Interviewer: The target is a metal-sulfur cluster assembly factor from a Dehalococcoidia bacterium.

Target sequence: MEEITKEELVEVIRAQLQDVYDPEFGFNIIELGLVYDIQVNDGVAEITMTFTTPFCPYGPALIEQTRLKVLEIPEITDVKVNITFDPPWDPRVHASEDVKLLLGMTGITSLLAGGGEDLD

Starting minibinder: RYEELAYLLEIVESLKDSEAVRELRYDIEFYLNLAKNEEIVKRATEAEFRRLMNFLERRIRRIRANQ

Backbone model:
Amino acid sequence: MEEITKEELVEVIRAQLQDVYDPEFGFNIIELGLVYDIQVNDGVAEITMTFTTPFCPYGPALIEQTRLKVLEIPEITDVKVNITFDPPWDPRVHASEDVKLLLGMTGITSLLAGGGEDLD
Amino acid sequence: RYEELAYLLEIVESLKDSEAVRELRYDIEFYLNLAKNEEIVKRATEAEFRRLMNFLERRIRRIRANQ
């Protein structure tokens, strides 16, 4: 079987993007929920993604890493990365359950458990 | 701010051409385009923008040191 479906190719792309890390959080862009959409048409991948903040200093590097990782896939001939801030990134909504737990266990949970007064 | 990013672009235009200079120019142009959008600018804190400026200025200094 030499032919890959569009849906299979999207999943290959998603797997590749797990190797692209946000240097501020130390998690990959997939588990952070920064990738909003992946489309593939005629060998052209179109990735819609965001940053954790609007003027992220690592933004262009993340875009380039995303593009280069997807270009490693033989079926892909070109990659377009679209940056959007709509919706705004919210880790409570967009991040994986594992990331939400780790953020709570290392930062938010420590503040709430040690310094917070059970704010309600 | 747009004006501060435009100033950095002027500095980059004075640097000897190289791959690093082209990449930095592209990156600054990316941020200039973001800075044209008032909704994006409103959501960015001064501290976030200053952090970006410091990051870009360090890249310029590194390029100058290698030329």

All structures and binding effects here are computed, and none has been tested experimentally.

The first mutant puts tyrosine in place of binder Ala44, a loop residue resting against target Phe55. Does it improve binding?

Designer: No, a large regression is predicted, with no reliable bound arrangement. The space beside target Phe55 probably fits a methyl group but not a ring.

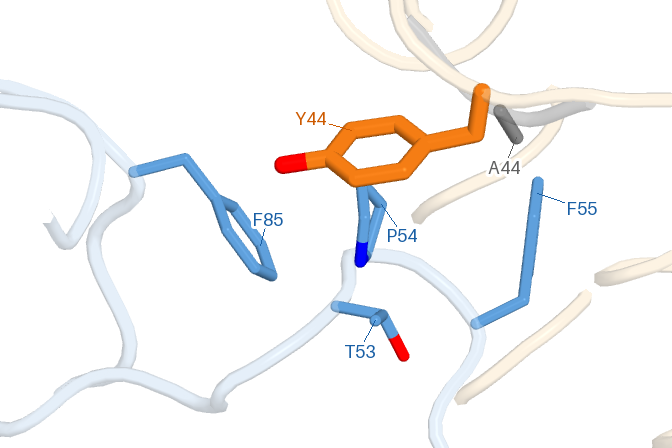
Tyrosine in place of binder Ala44 near target Phe55, with the old side chain gray, the new one orange and target residues blue. The close-ups each come from a single predicted structure, whose polar contacts are dashed; the description keeps to bonds found in a majority of the models.

Interviewer: Binder Arg43 hydrogen-bonds to target Phe85's backbone, while binder Glu48 and Phe49 touch target Thr53 and Phe55. Do glutamate, isoleucine and tyrosine in their respective places reduce affinity?

Designer: Yes, predicted affinity falls sharply, and the binder's placement becomes uncertain. A reversed charge, a removed charge and an added hydroxyl arrive together, so blame can't be assigned.

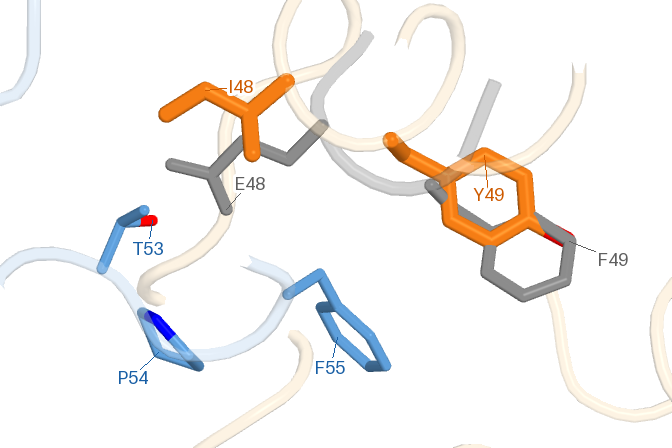
Isoleucine and tyrosine in place of binder Glu48 and Phe49, near target Thr53, Pro54 and Phe55.

Interviewer: Binder Phe30 touches target Phe51, Pro60 and Ile63; binder Ile40 touches target Pro54 and Phe85. What is expected from methionine and valine in their places, plus glutamine in place of binder Glu48?

Designer: Essentially no effect on modelled binding, so the start remains the running best. Met30 keeps only target Pro60, Val40 meets target Phe55 and Phe85, and Gln48 just grazes the target. The contacts don't explain why thinner packing costs so little.

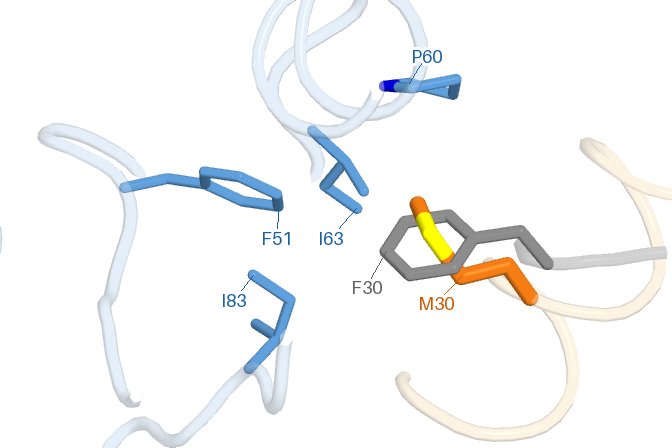
Methionine in place of binder Phe30, near target Phe51, Pro60 and Ile63.

Interviewer: Binder Leu34 leans on target Phe85. Does isoleucine in its place cost us anything?

Designer: No, it gains predicted binding and becomes the running best. Ile34 reaches both Phe55 and Phe85 on the target, and binder Arg43 gains a salt bridge to target Asp86. Branching closer to the backbone may fit the side chain better between the two rings.

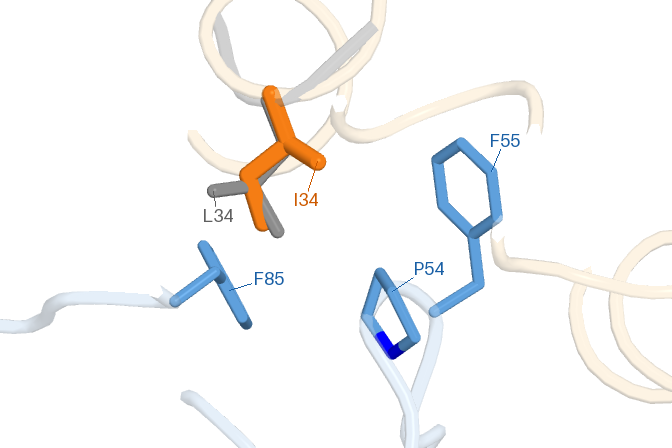
Isoleucine in place of binder Leu34, near target Pro54, Phe55 and Phe85.

Interviewer: Next come tyrosine in place of binder Arg1, glutamine in place of both Glu48 and Leu52, and histidine in place of the binder's own Phe55. On the target, the old residues respectively graze Phe55, hydrogen-bond to Thr53, cover Phe55 and Pro57, and touch Pro57 and Tyr58. Would this be a step backward?

Designer: Yes, modelled binding worsens greatly, and no convincing complex emerges. Making the cover over target Pro57 more polar may contribute, though no swap is isolated.

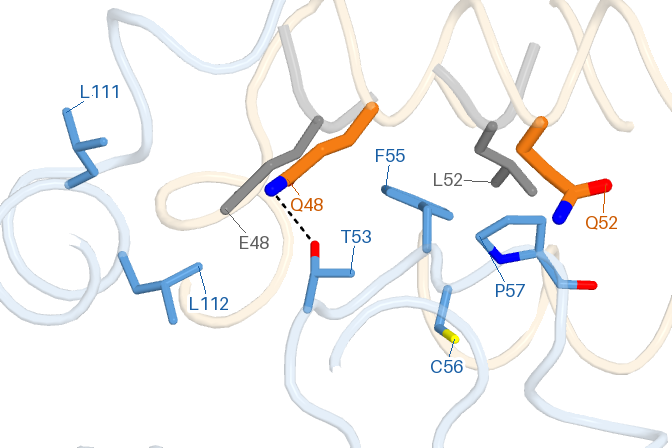
Glutamines in place of binder Leu52 and Glu48, near target Thr53, Phe55 and Pro57.

Interviewer: Is isoleucine in place of binder Glu48, the hydrogen-bond partner of target Thr53, an improvement by itself?

Designer: No, it is a severe predicted regression, leaving no dependable binding mode. Isoleucine's side chain cannot make that bond. Yet glutamine was tolerated in an earlier combination with little contact, so I suspect a nonpolar, branched side chain is itself a poor fit here.

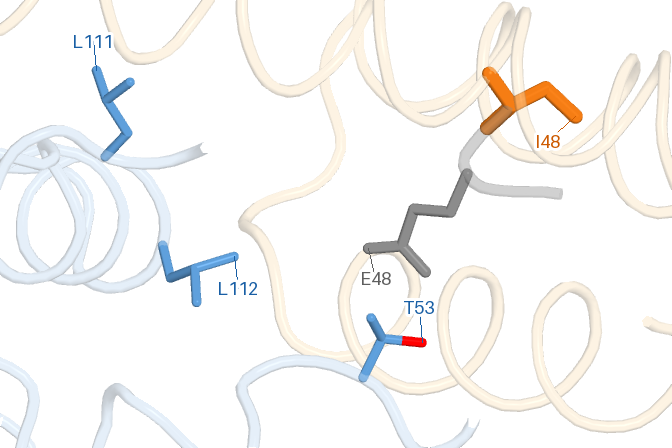
Isoleucine in place of binder Glu48, near target Thr53, Leu111 and Leu112.

Interviewer: Take methionine in place of binder Asp27, tyrosine in place of Phe30 and tryptophan in place of Phe49. The first two positions share target Pro60, and the third touches target Phe55. Does affinity drop?

Designer: Yes, computed affinity decreases. Those contacts survive, but Tyr30 loses target Phe51 and Ile63. Binder Arg43 also loses its salt bridge, and binder Ala44 its contact with target Pro54. The extra bulk may shift the whole binder.

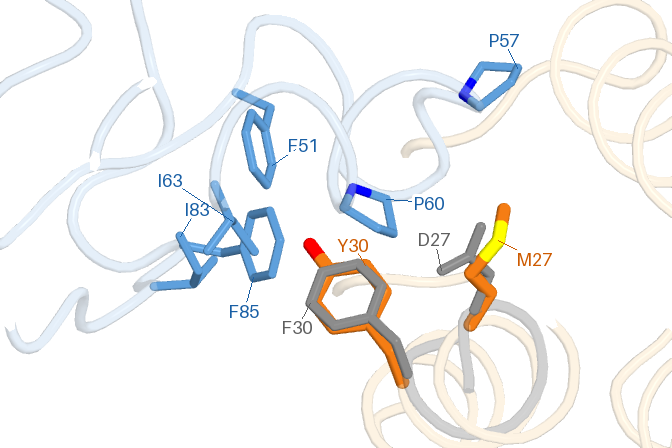
Tyrosine and methionine in place of binder Phe30 and Asp27, near target Phe51, Pro60 and Ile63.

Interviewer: Binder Arg51 forms a salt bridge with target Glu24. Briefly, what should asparagine in its place do?

Designer: It is expected to leave binding about the same, and it isn't carried forward. Asn51 hardly reaches target Glu24 or Pro57. The bridge seems to add little, perhaps because water competes for both charges.

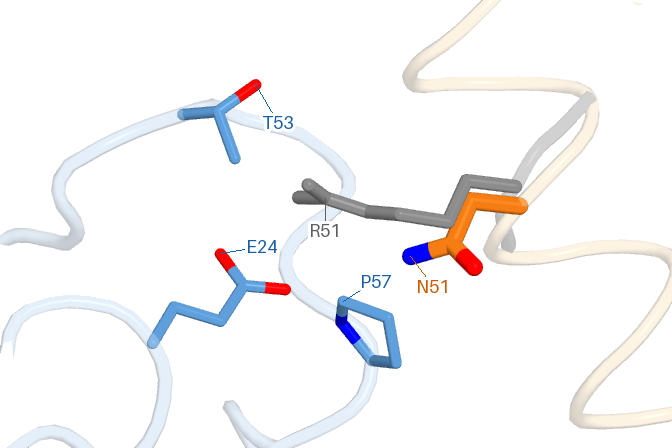
Asparagine in place of binder Arg51, near target Glu24 and Pro57.

Interviewer: What about tryptophan in place of binder Ile34, histidine in place of Arg51 and arginine in place of Leu52? Besides that bridge, this involves the packing against target Phe55, Phe85 and Pro57. Is there a cost?

Designer: Yes, a heavy predicted loss, with no trustworthy placement. Tryptophan may crowd the target's rings, while Arg52 would bring charge onto a nonpolar surface. Either could be responsible.

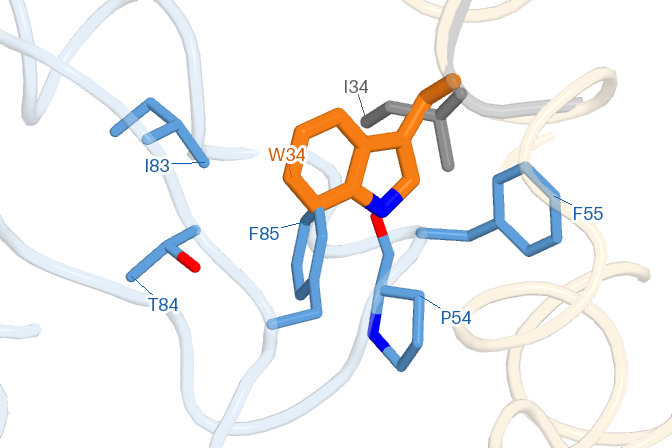
Tryptophan in place of binder Ile34, near target Pro54, Phe55 and Phe85.

Interviewer: Would valine in place of binder Ile34, against target Phe55 and Phe85, be a step backward?

Designer: Yes, modelled binding worsens. Val34 touches both rings and target Pro54 too, so the contacts alone don't explain it. With one carbon fewer, valine may fill the space less snugly. Since leucine also trails isoleucine, both volume and shape seem to matter.

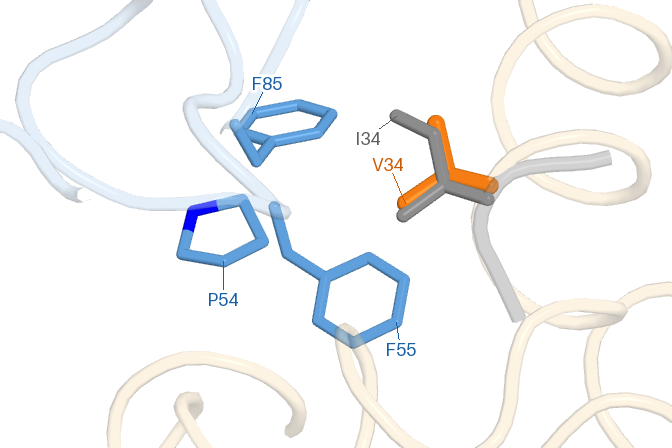
Valine in place of binder Ile34, near target Pro54, Phe55 and Phe85.

Interviewer: Binder Arg43 engages target Phe85, Asp86 and Pro88, binder Ala47 has no steady partner, and binder Glu48 bonds to target Thr53. Are glutamine, tyrosine and isoleucine in their respective places an improvement?

Designer: No, the prediction is far worse, and the complex is poorly defined. Ile48 does comparable damage alone, so this says little about the other two swaps.

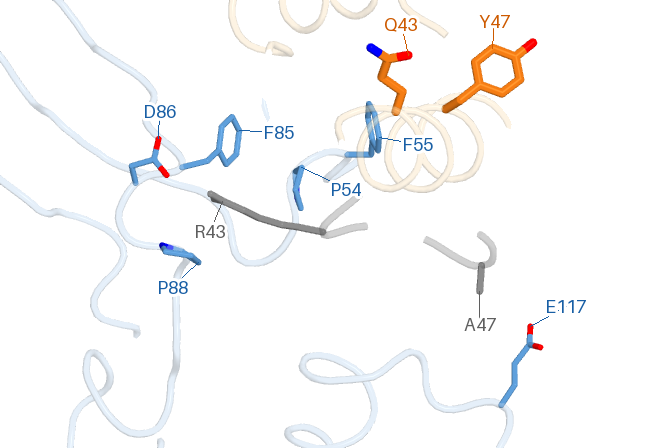
Tyrosine and glutamine in place of binder Ala47 and Arg43, near target Phe85, Asp86 and Pro88.

Interviewer: Binder Phe49 lies against target Phe55. Does isoleucine in its place reduce affinity?

Designer: Yes, predicted affinity declines. Ile49 only brushes that ring, and binder Ala44 loses target Pro54, although binder Glu48 gains packing against target Thr53. Isoleucine probably lacks the reach and broad face of an aromatic side chain.

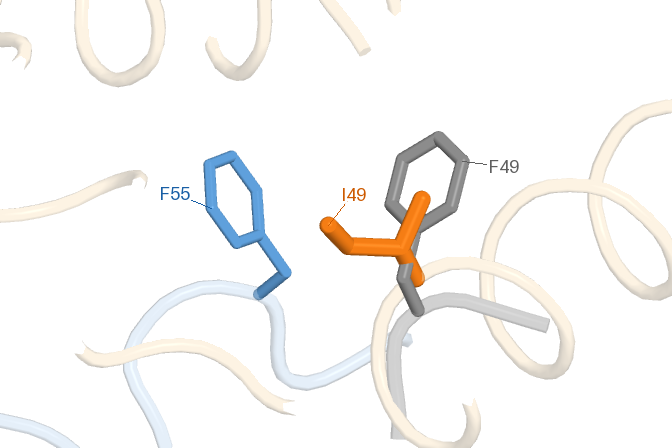
Isoleucine in place of binder Phe49, near target Phe55.

Interviewer: Binder Tyr31 touches target Phe55, Cys56 and Pro60 and hydrogen-bonds to the target backbone at Cys56 and Pro57. Threonine takes its place, alongside glutamine in place of binder Leu5, which skims target Phe55, and glycine and lysine in place of binder Ile34 and Glu48. What is the expected effect?

Designer: Greatly diminished binding is expected, with no credible docked structure. Thr31 and Gly34 remove much nonpolar surface, glycine can loosen a helix, and Lys48 reverses a charge. Any of these could contribute.

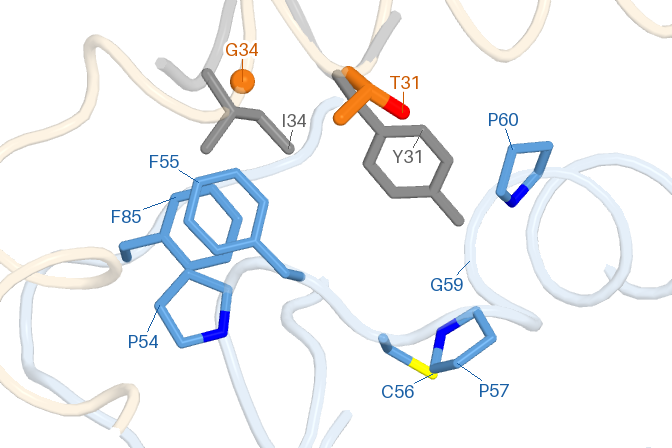
Threonine and glycine in place of binder Tyr31 and Ile34, near target Phe55, Cys56, Pro60 and Phe85.

Interviewer: Now tryptophan, glutamine, methionine and lysine go in place of binder Asp27, Phe30, Ile34 and Arg51. The originals cover the target from Pro60 and Ile63 across to Phe85, and pair with its Glu24. Do we lose anything?

Designer: Yes, much of the predicted binding, and the new contacts can't be trusted. Position 51 tolerated asparagine, so I suspect the other swaps, which all alter the packing face of the binder's second helix.

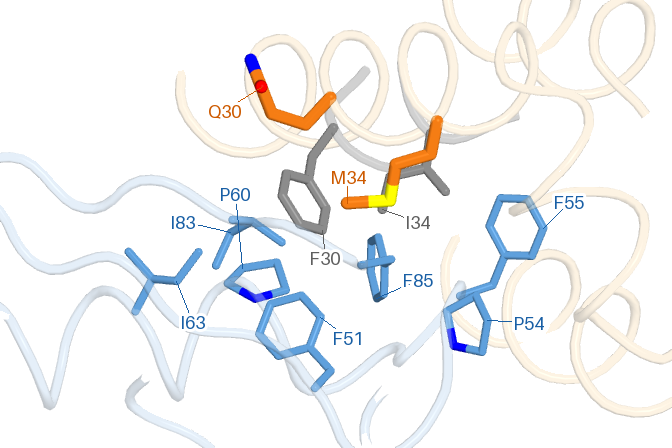
Methionine and glutamine in place of binder Ile34 and Phe30, near target Phe51, Phe55, Ile63 and Phe85.

Interviewer: Binder Ile34 and Ala35 both touch target Phe55, binder Glu48 meets target Thr53, and binder Phe55 covers target Pro57 and Tyr58. Would valine, asparagine, tyrosine and tyrosine in their respective places set us back?

Designer: Yes, computed binding is far worse, with no settled placement. Valine alone has a milder penalty, so the others probably add harm, perhaps by crowding the target loop around Thr53 and Phe55.

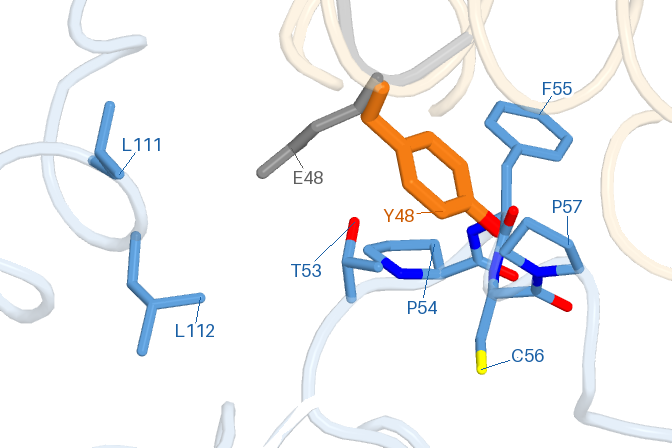
Tyrosine in place of binder Glu48, near target Thr53, Pro54 and Phe55.

Interviewer: Consider arginine in place of binder Lys16, phenylalanine in place of Tyr31 and glutamine in place of Arg43. Lys16 has no steady target contact, Tyr31 bonds to the target backbone, and Arg43 pairs with target Asp86. Is this an improvement?

Designer: Yes, a large predicted improvement, and all three swaps join Ile34 in the running best. Phe31 gives up the hydrogen bonds but lies against target Phe55, Cys56, Pro57 and Pro60. Gln43 loses the salt bridge, keeps the bond to target Phe85's backbone, and touches target Pro54 and Pro88. Binder Ile34 and Glu48 add packing against target Pro54 and Thr53, respectively.

Burying a polar group means stripping away its water, and its bonds don't always repay that cost. Shedding the hydroxyl or the charge may allow closer seating, but no single swap can be credited.

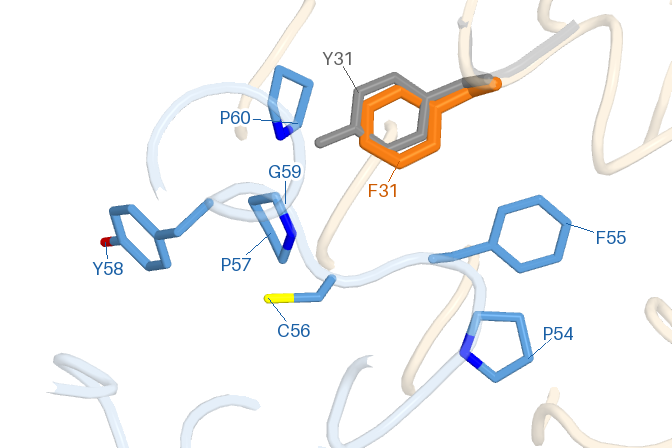
Phenylalanine in place of binder Tyr31, near target Phe55, Cys56, Pro57 and Pro60.

Interviewer: Binder Arg1 grazes target Phe55, while binder Glu4, Leu24 and Glu39 make no lasting target contact. Do proline, aspartate, alanine and lysine in their respective places reduce affinity?

Designer: No, predicted affinity increases, making this the running best. Pro1 still only skims target Phe55, the others gain no steady partners, and binder Arg51 loses packing against target Pro57. The contacts don't explain the gain.

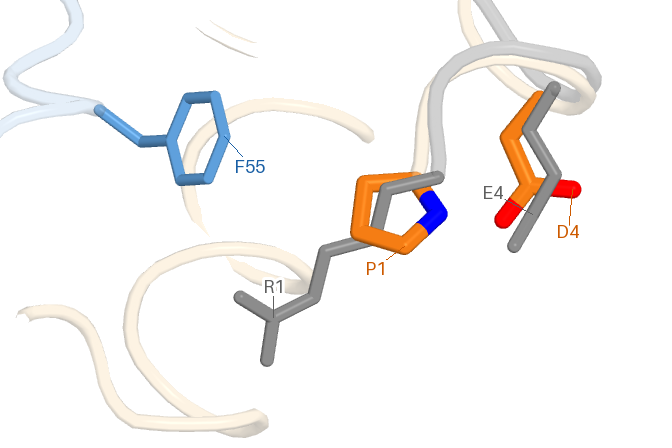
Proline and aspartate in place of binder Arg1 and Glu4, shown with target Phe55.

Interviewer: Which design is best overall?

Designer: That last mutant, predicted to bind far better than the start, with a confidently modelled interface. It carries Pro1, Asp4, Arg16, Ala24, Phe31, Ile34, Lys39 and Gln43.

Its sequence: PYEDLAYLLEIVESLRDSEAVREARYDIEFFLNIAKNEKIVKQATEAEFRRLMNFLERRIRRIRANQ

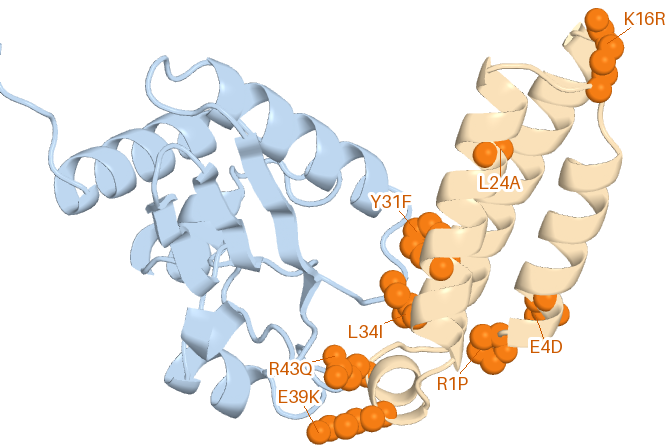
The final complex, with the target pale blue, the binder pale orange and side chains that differ from the start as orange spheres.

Interviewer: So what does this target want from a binder?

Designer: The predictions favor a closely fitted nonpolar cover over the target's Pro54, Phe55 and Pro57 loop, extending to its Pro60 and Phe85. On the binder, single swaps support isoleucine at 34, a small residue at 44, an aromatic ring at 49 and polar glutamate at 48, beside target Thr53. Combined swaps suggest, less firmly, phenylalanine at 31 and glutamine at 43. Binder Phe30, Ala35, Ile40, Leu52 and Phe55 complete the cover, though none is varied alone.

The predictions disfavor bulk at binder position 44, isoleucine at 48, smaller side chains at 34 or 49, and probably polar ones at 52. The salt bridges to target Glu24 and Asp86 each appear dispensable, so fit seems to matter more here than charge pairing.